Client: The target is an NlpC/P60 domain-containing protein from Actinomycetes: MKIATVTAPVATLWSRPDAPRPGVDAAALGPCSDARSWVAGLDDTGRMYTGVLTQLLHGEQVLIEEVRDGWARVVATEQPAAKLDPRGYPGWLPLDQLSVRETADGGPPVIDPVAALAAARAWRGTPYVWGGLTPYGIDCSGLVHLAYRQLGVTMPRDADDQRAATADVPLGGERPGDLYFFGPGDGTVAHVGFVTAPPHPDGTRHMLHACGDAHLVIEEPLRPHRVATLIGAGRVTR

The starting nanobody, numbered sequentially like the target, is: QVQLQESGGGLVQPGGSLRLSCAASGTIFEDLVLGWYRQAPGKERELVASINTNGVTYYAESVEGRFTISRDNVKNTLYLQMNSLKPEDTAMYYCRDFFYGSWGQGTQVTVSS

Here is the predicted structure of the unmutated complex.
């Protein structure tokens, strides 16, 4: 098992080596991956492809578990995913997007939900891309992950692990910078957004989130289906 | 890696205007999500304005209508046009890259009669 560093501008983490769609995903591959061209070549359906797990930024560290036919099975140690692997987010990426190098150490973490919300607001208008973590496309939990990364805080990559990593906040006590979590009622956590204001006196709630239905990062009142599926709120405390 | 250099700060009277610039190097400028923060003495750093790769902007409520963020992808420069300046706008202003997490060194803006 080797430690490696992402050398491509962006490395997409795939569910399998054969997950990239022929004739569609080529711009995401290779040592000079082009996230702008990749997203530009996808229609709305193509941006929801679950063969894309997440994206790693230049300089992120991975553990290489296996190399096969020019592909690496890796664990993205800077993207916690406790439900999948206690070491980080597992998946596949092209070996030519990696090199044996170390990243610079980050600064000390700053636990500040209001500052995280402020960082997340810079991403308004960014397109929604399932598994995305770039200015050309980002998903709901990716927005949370990236906003906290700006503060030196390593949040889990997926919404359900983010729920598990936050302290429960009783509804009515949430404040700007907290997180709203949503699910279909079967125990899954399907969506996450930043609380942007205390609940209004009429009960209306607001959030900033990467919204798949709107196809972008927006700040808005909770839509009716979000009201109906609201599980609770959480606060990052460590 | 990404290097950011602010300029254009200075001393100005209330009601005056300044234009801040932030030159970026070490990456493809068009790929950056960029913004301006400010920090007054004894206060926390706060987001003032941001602009994404598609030109979509965000402004803090305290500056909306008075400040304008823009980017020039030919000159690799981020701008903040500050009009109707108030004493409470006095701060060190920082350029920030939200994609790679880089900060500039800052430029001082002082609004005083």
């Amino acid at each position: 098992m080797k430690i490696a560093t992402v050398t491509a501008p962006v490395a997409t983490l795939w569910s399998r080596p054969d997950a990239p769609r022929p004739g569609v995903d080529a711009a995401a591959l290779g040592p000079c991956s082009d996230a702008r061209s990749w997203v530009a070549g996808l229609d709305d359906t193509g941006r929801m492809y679950t063969g894309v797990l997440t994206q790693l930024l230049h300089g992120e560290q991975v553990l290489i578990e296996e190399v096969r036919d020019g592909w690496a099975r890796v664990v993205a140690t800077e993207q916690p995913a406790a439900k999948l692997d206690p070491r980080g987010y597992p998946g596949w990426l092209p070996l030519d997007q990696l090199s044996v190098r170390e990243t610079a150490d980050g600064g000390p973490p700053v636990i500040d939900p209001v500052a995280a919300l402020a960082a997340a607001r810079a991403w308004r208008g960014t397109p929604y891309v399932w598994g995305g973590l770039t200015p050309y496309g980002i998903d709901c939990s990716g927005l949370v992950h990236l906003a906290y990364r700006q503060l030196g805080v390593t949040m889990p990559r997926d919404a359900d692990d983010q729920r598990a990593a936050t302290a429960d906040v009783p509804l009515g006590g949430e404040r700007p910078g907290d997180l709203y979590f949503f699910g279909p009622g079967d125990g899954t956590v399907a969506h996450v957004g930043f609380v942007t204001a205390p609940p209004h006196p009429d009960g209306t709630r607001h959030m900033l989130h990467a919204c798949g239905d709107a196809h972008l990062v927006i700040e808005e009142p909770l839509r009716p289906h979000r009201v109906a599926t609201l599980i609770g709120a959480g606060r990052v405390t460590r | 890696q990404v290097q950011l250099q602010e300029s254009g700060g200075g001393l100005v009277q209330p009601g005056g205007s300044l234009r801040l610039s932030c030159a970026a190097s070490g990456t493809i400028f068009e790929d950056l999500v960029l913004g301006w923060y400010r920090q007054a003495p004894g206060k926390e750093r706060e987001l003032v304005a941001s602009i994404n790769t598609n030109g979509v902007t965000y402004y803090a409520e305290s500056v909306e209508g008075r400040f304008t963020i823009s980017r020039d992808n030919v000159k690799n420069t981020l701008y903040l046009q500050m009009n109707s300046l108030k004493p409470e706008d006095t701060a060190m202003y920082y350029c920030r890259d939200f994609f790679y997490g880089s900060w500039g060194q800052g430029t001082q803006v002082t609004v005083s009669s």

Consultant: Every structure and effect here is a computational prediction, judged at the interface rather than measured.

Client: What does Thr53→Trp in the binder's CDR2 do?

Consultant: The predicted effect is strongly negative. Thr53 rests against target Tyr136, whereas the tryptophan variant cannot be placed reliably. The large indole may not fit there.

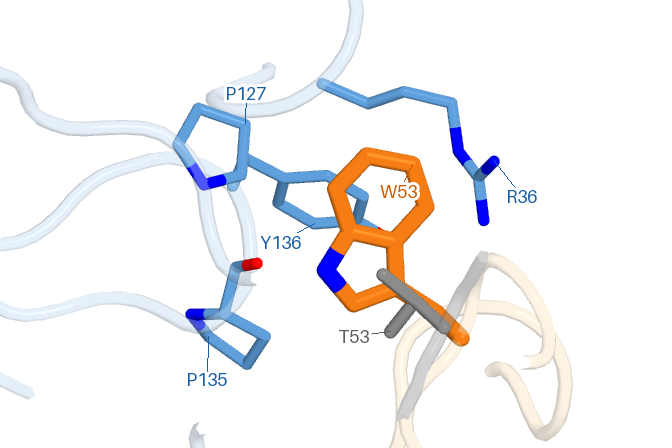
Thr53→Trp near target Pro135 and Tyr136, with the old side chain gray, the new one orange and target residues blue. Dashes in these pictures mark polar contacts in a single prediction; some don't hold up in repeat predictions, and the text doesn't count them.

Client: And Tyr58→Ala, in the same loop?

Consultant: It is predicted to bind far more weakly. The tyrosine lies against target Arg121 and Arg124, and with alanine the binding arrangement is uncertain. A methyl group probably cannot replace the ring's broad surface.

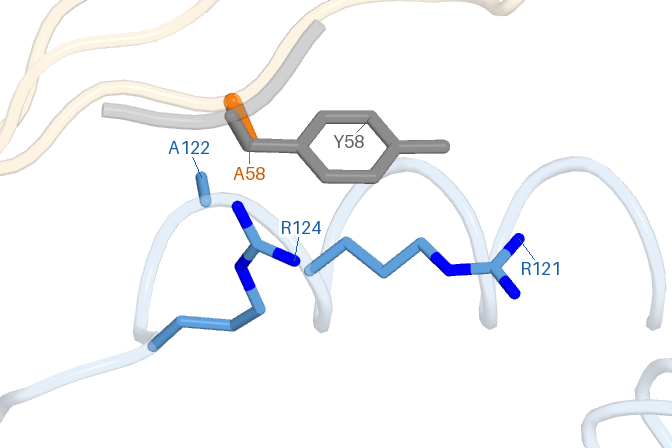
Tyr58→Ala beside target Arg121, Ala122 and Arg124.

Client: What about Phe99→His in CDR3?

Consultant: Predicted binding is greatly reduced. Phe99 sits against target Leu57, Thr134 and Pro135, while histidine yields no dependable complex. Its smaller, more polar ring likely suits this mostly nonpolar patch poorly.

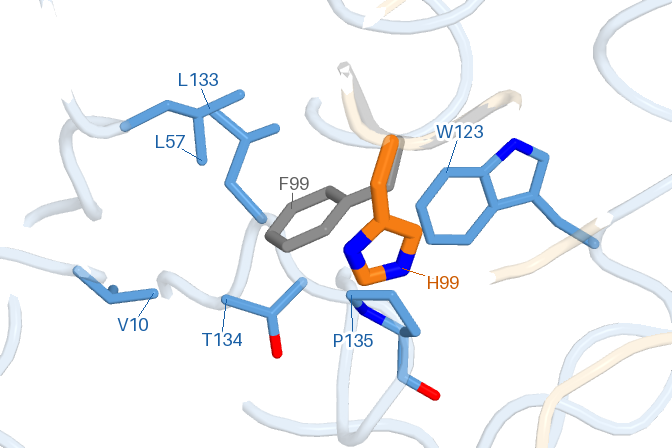
Phe99→His among target Leu57, Trp123, Thr134 and Pro135.

Client: How does Asp31→Gly in CDR1 fare?

Consultant: It is computed to be highly unfavorable. Asp31 touches and hydrogen-bonds to target Tyr136. Glycine has no side chain to do either, which may be why its complex is poorly defined.

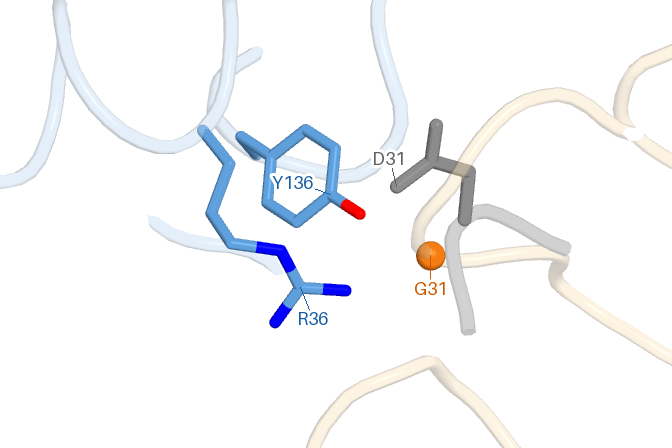
Asp31→Gly near target Arg36 and Tyr136.

Client: Suppose CDR3 takes Phe98→Ile?

Consultant: The predicted effect is large and negative. Phe98 covers target Ala119 and Ala122, and its backbone hydrogen-bonds to target Gln150. The isoleucine variant has no trustworthy placement, suggesting that this helical surface prefers a flat ring to a branched chain.

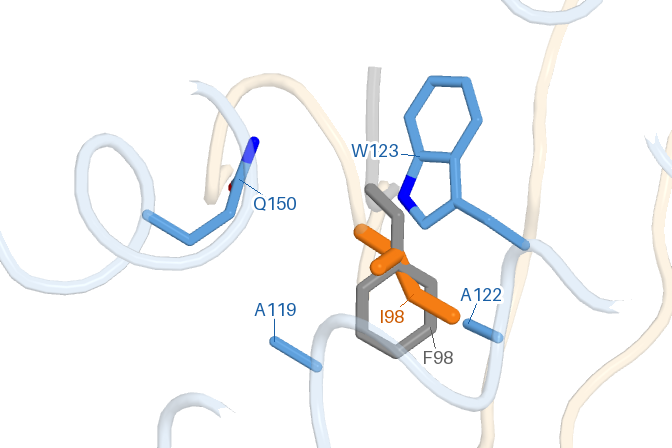
Phe98→Ile by target Ala119, Ala122 and Gln150.

Client: What happens with Asp31→Leu?

Consultant: Predicted binding is reduced. Leucine is close to aspartate in size but cannot make its hydrogen bond to target Tyr136. Where this variant sits is uncertain, so that explanation is tentative.

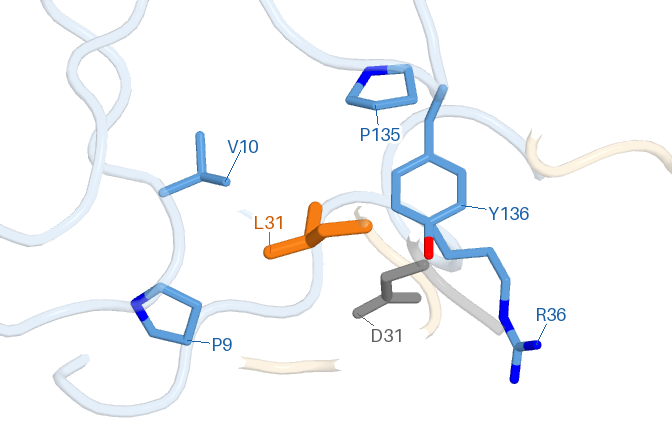
Asp31→Leu near target Pro9, Val10 and Tyr136.

Client: And next door, Glu30→Trp?

Consultant: Predicted binding is essentially unchanged. Glu30 only grazes the target, while tryptophan spreads over target Pro9, Val10, Leu57, Pro135 and Tyr136, and binder Phe29 gains contact too. However, binder Asp31 trades its side-chain interactions with Tyr136 for a backbone hydrogen bond, and binder Leu47 leaves target Ala118. Gains and losses may cancel. The starting design remains the template.

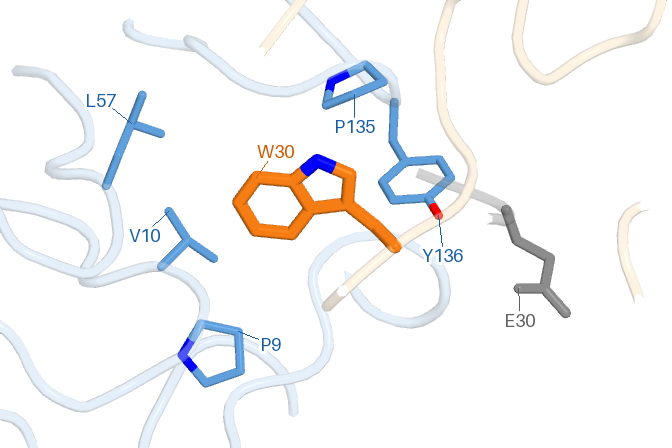
Glu30→Trp with target Pro9, Val10, Leu57, Pro135 and Tyr136.

Client: What does Phe99→Tyr give?

Consultant: This variant is predicted to bind much more tightly, and becomes the template. Tyrosine keeps the contacts with target Leu57, Thr134 and Pro135, reaches Trp123 and Leu146, and hydrogen-bonds to the Leu133 backbone. Binder Tyr100 also meets target Leu57. The site appears more completely filled, with a partner for the hydroxyl.

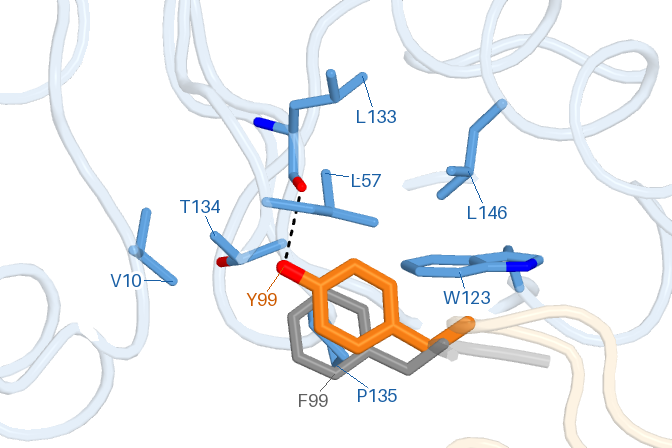
Phe99→Tyr among target Leu57, Trp123, Leu133, Pro135 and Leu146.

Client: On that template, what about Val56→Asp in CDR2?

Consultant: The predicted effect is neutral, so valine stays. Both side chains merely brush target Arg124 and Gly125, and the aspartate forms no salt bridge with the arginine. The position seems too peripheral for this change to matter.

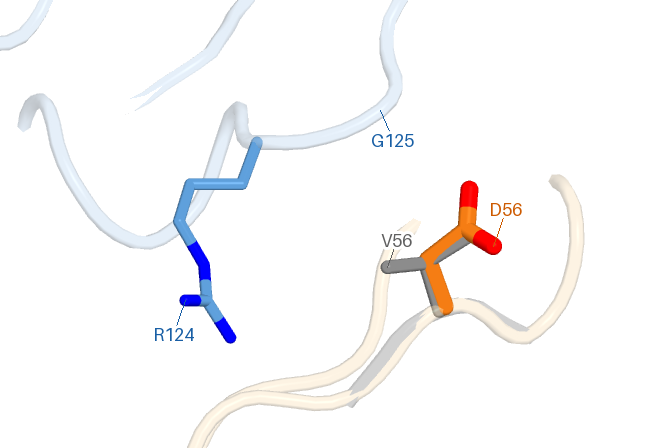
Val56→Asp beside target Arg124 and Gly125.

Client: And Arg96→Lys in CDR3?

Consultant: Predicted binding is improved, and Lys96 joins the template. Arginine hydrogen-bonds to the backbone of target Gln150; lysine bonds to its side chain instead, while binder Phe98 loses its backbone bond to that residue. The slimmer cation may fit more easily, but the contacts do not clearly explain the gain.

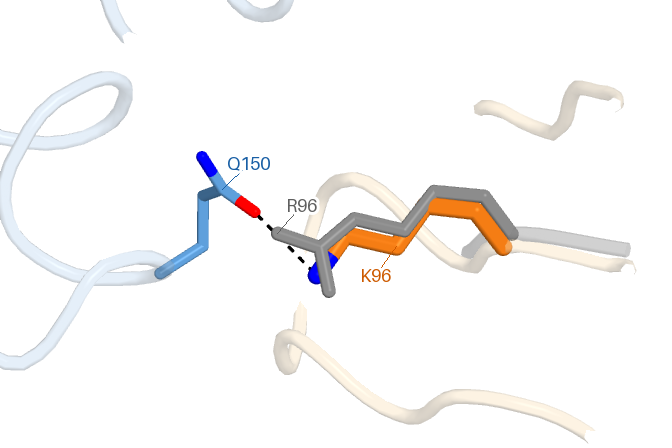
Arg96→Lys next to target Gln150.

Client: How does Tyr58→Lys compare?

Consultant: It is computed to be unfavorable. Lysine still touches target Arg124 but gives up Arg121, and it brings positive charge close to Arg124. A neutral ring probably lies along these arginines more comfortably.

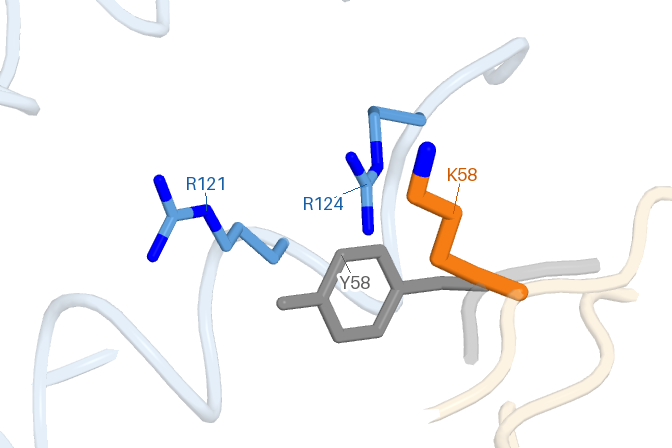
Tyr58→Lys facing target Arg121 and Arg124.

Client: What comes of Tyr99→Leu?

Consultant: Predicted binding is about the same, and the template keeps tyrosine. Leucine retains target Leu57, Trp123 and Pro135 but loses Thr134, Leu146 and the bond to Leu133, while binder Phe98 regains its bond to target Gln150. So neither ring nor hydroxyl seems essential. Nonpolar contact with Trp123, which tyrosine and leucine make and phenylalanine lacks, may matter more.

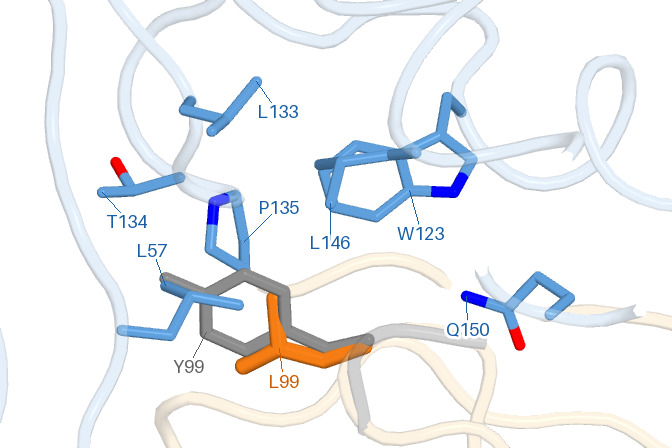
Tyr99→Leu among target Leu57, Trp123, Pro135 and Leu146.

Client: And Asp31→Tyr?

Consultant: The predicted effect is negative. Tyrosine touches target Pro9, Val10, Ala35 and Tyr136 and bonds to the Ala35 backbone, but the hydrogen bond to Tyr136 disappears. Binder Leu47 and Tyr58 also lose target Ala118 and Arg121, respectively. The added contact may come at the cost of shifting the binder.

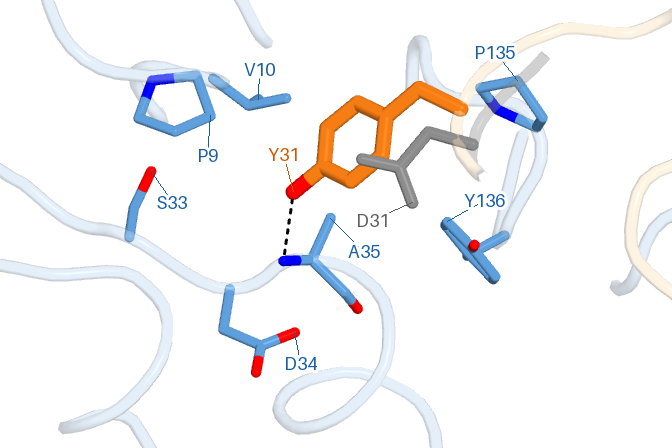
Asp31→Tyr with target Pro9, Val10, Ala35 and Tyr136.

Client: What about Asn52→Gln in CDR2?

Consultant: It is computed to be favorable, and this round's substitution enters the template. Asparagine hydrogen-bonds to the backbone of target Arg124, whereas glutamine bonds to Thr126 and the Pro135 backbone. Binder Asn54 gains a bond to the target's Gly125 backbone and binder Phe98 recovers its bond to Gln150, although binder Tyr58 slips off Arg124. The extra methylene seems to let the amide bridge two stretches of target loop.

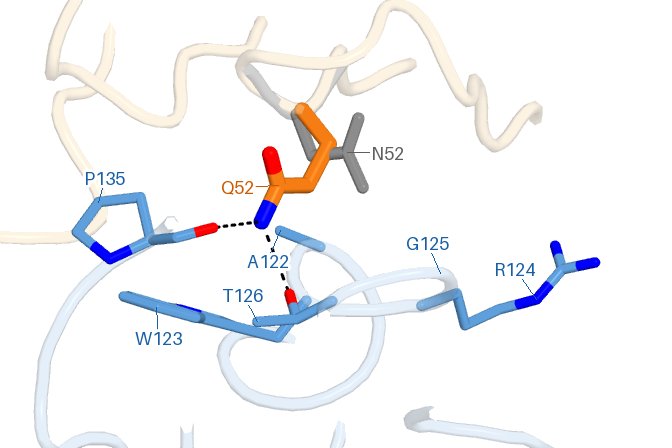
Asn52→Gln near target Arg124, Thr126 and Pro135.

Client: What does Tyr99→Ser do?

Consultant: Predicted binding is sharply reduced. Tyrosine fills the space around target Leu57, Trp123, Pro135 and Leu146, and with serine no convincing complex emerges. A hydroxyl without the nonpolar bulk presumably leaves that space empty.

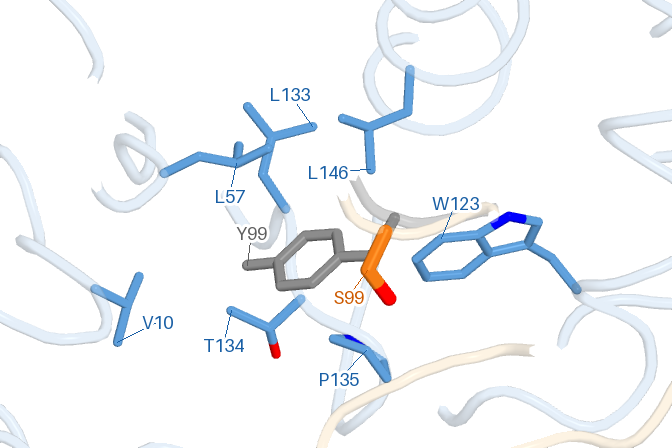
Tyr99→Ser among target Leu57, Trp123, Leu133 and Leu146.

Client: And Lys96→Gln?

Consultant: That variant is predicted to bind more weakly. In this template lysine has only marginal contact with target Gln150, while glutamine rests against it and forms a hydrogen bond. Yet binder Val56 loses target Gly125, and binder Phe98 loses its bond to Gln150. Positive charge may help here, though no acidic partner is evident.

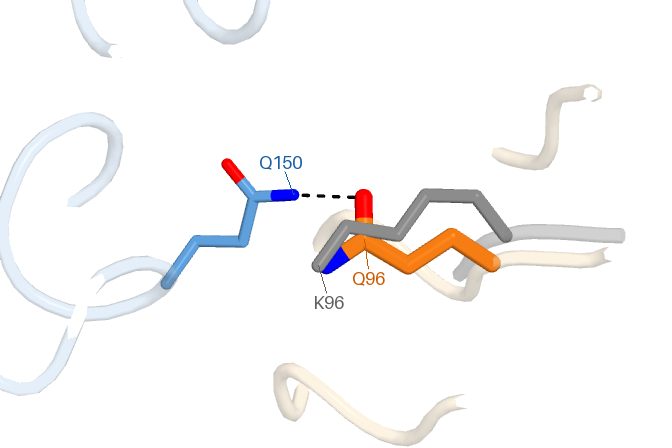
Lys96→Gln next to target Gln150.

Client: How does Asp31→Leu behave on the current template?

Consultant: The predicted effect is strongly negative. Leucine touches target Pro9, Val10 and Tyr136 but lacks the hydrogen bond to Tyr136. Binder Tyr58 moves from target Arg121 to Arg124, and binder Phe98 loses its bond to Gln150. Again, nonpolar contact seems a poor substitute for aspartate's polar one.

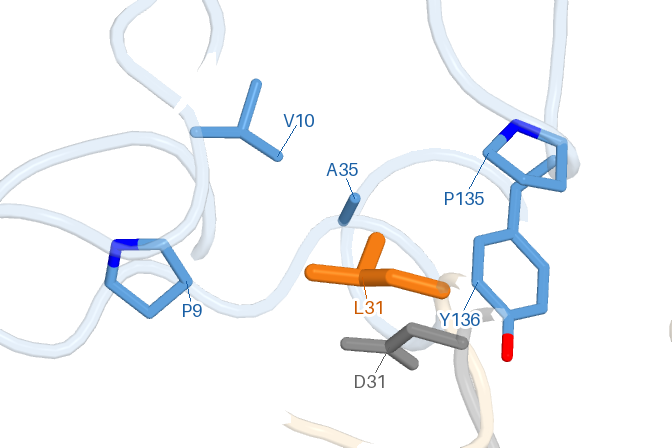
Asp31→Leu with target Pro9, Val10, Pro135 and Tyr136.

Client: Which design comes out best overall?

Consultant: The one carrying Asn52→Gln/Arg96→Lys/Phe99→Tyr. It has a confidently modelled interface and is predicted to bind far more tightly than the start. Its sequence is: QVQLQESGGGLVQPGGSLRLSCAASGTIFEDLVLGWYRQAPGKERELVASIQTNGVTYYAESVEGRFTISRDNVKNTLYLQMNSLKPEDTAMYYCKDFYYGSWGQGTQVTVSS

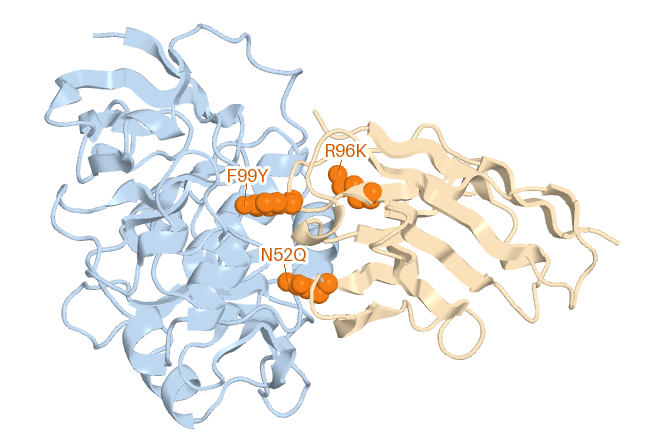
The final complex, with the target pale blue, the binder pale orange and the side chains that differ from the start as orange spheres.

Client: So what does this target want from a binder?

Consultant: The predictions favor nonpolar contact from CDR3, supported by well-placed hydrogen bonds. Binder position 99 wants a substantial hydrophobic side chain, tyrosine or leucine, against target Leu57, Trp123 and Pro135. Phenylalanine suits position 98 over target Ala119 and Ala122, and tyrosine suits position 58 along target Arg121.

Among the polar positions, they favor aspartate at 31 for target Tyr136, glutamine at 52 for target Thr126 and Pro135, and lysine at 96 near target Gln150. Positions 30 and 56 tolerate the substitutions tried.

They disfavor histidine or serine at 99, isoleucine at 98, tryptophan at 53, and alanine or positive charge at 58. Glycine, leucine and tyrosine are all best avoided at 31, where even added contact does not bring tighter predicted binding.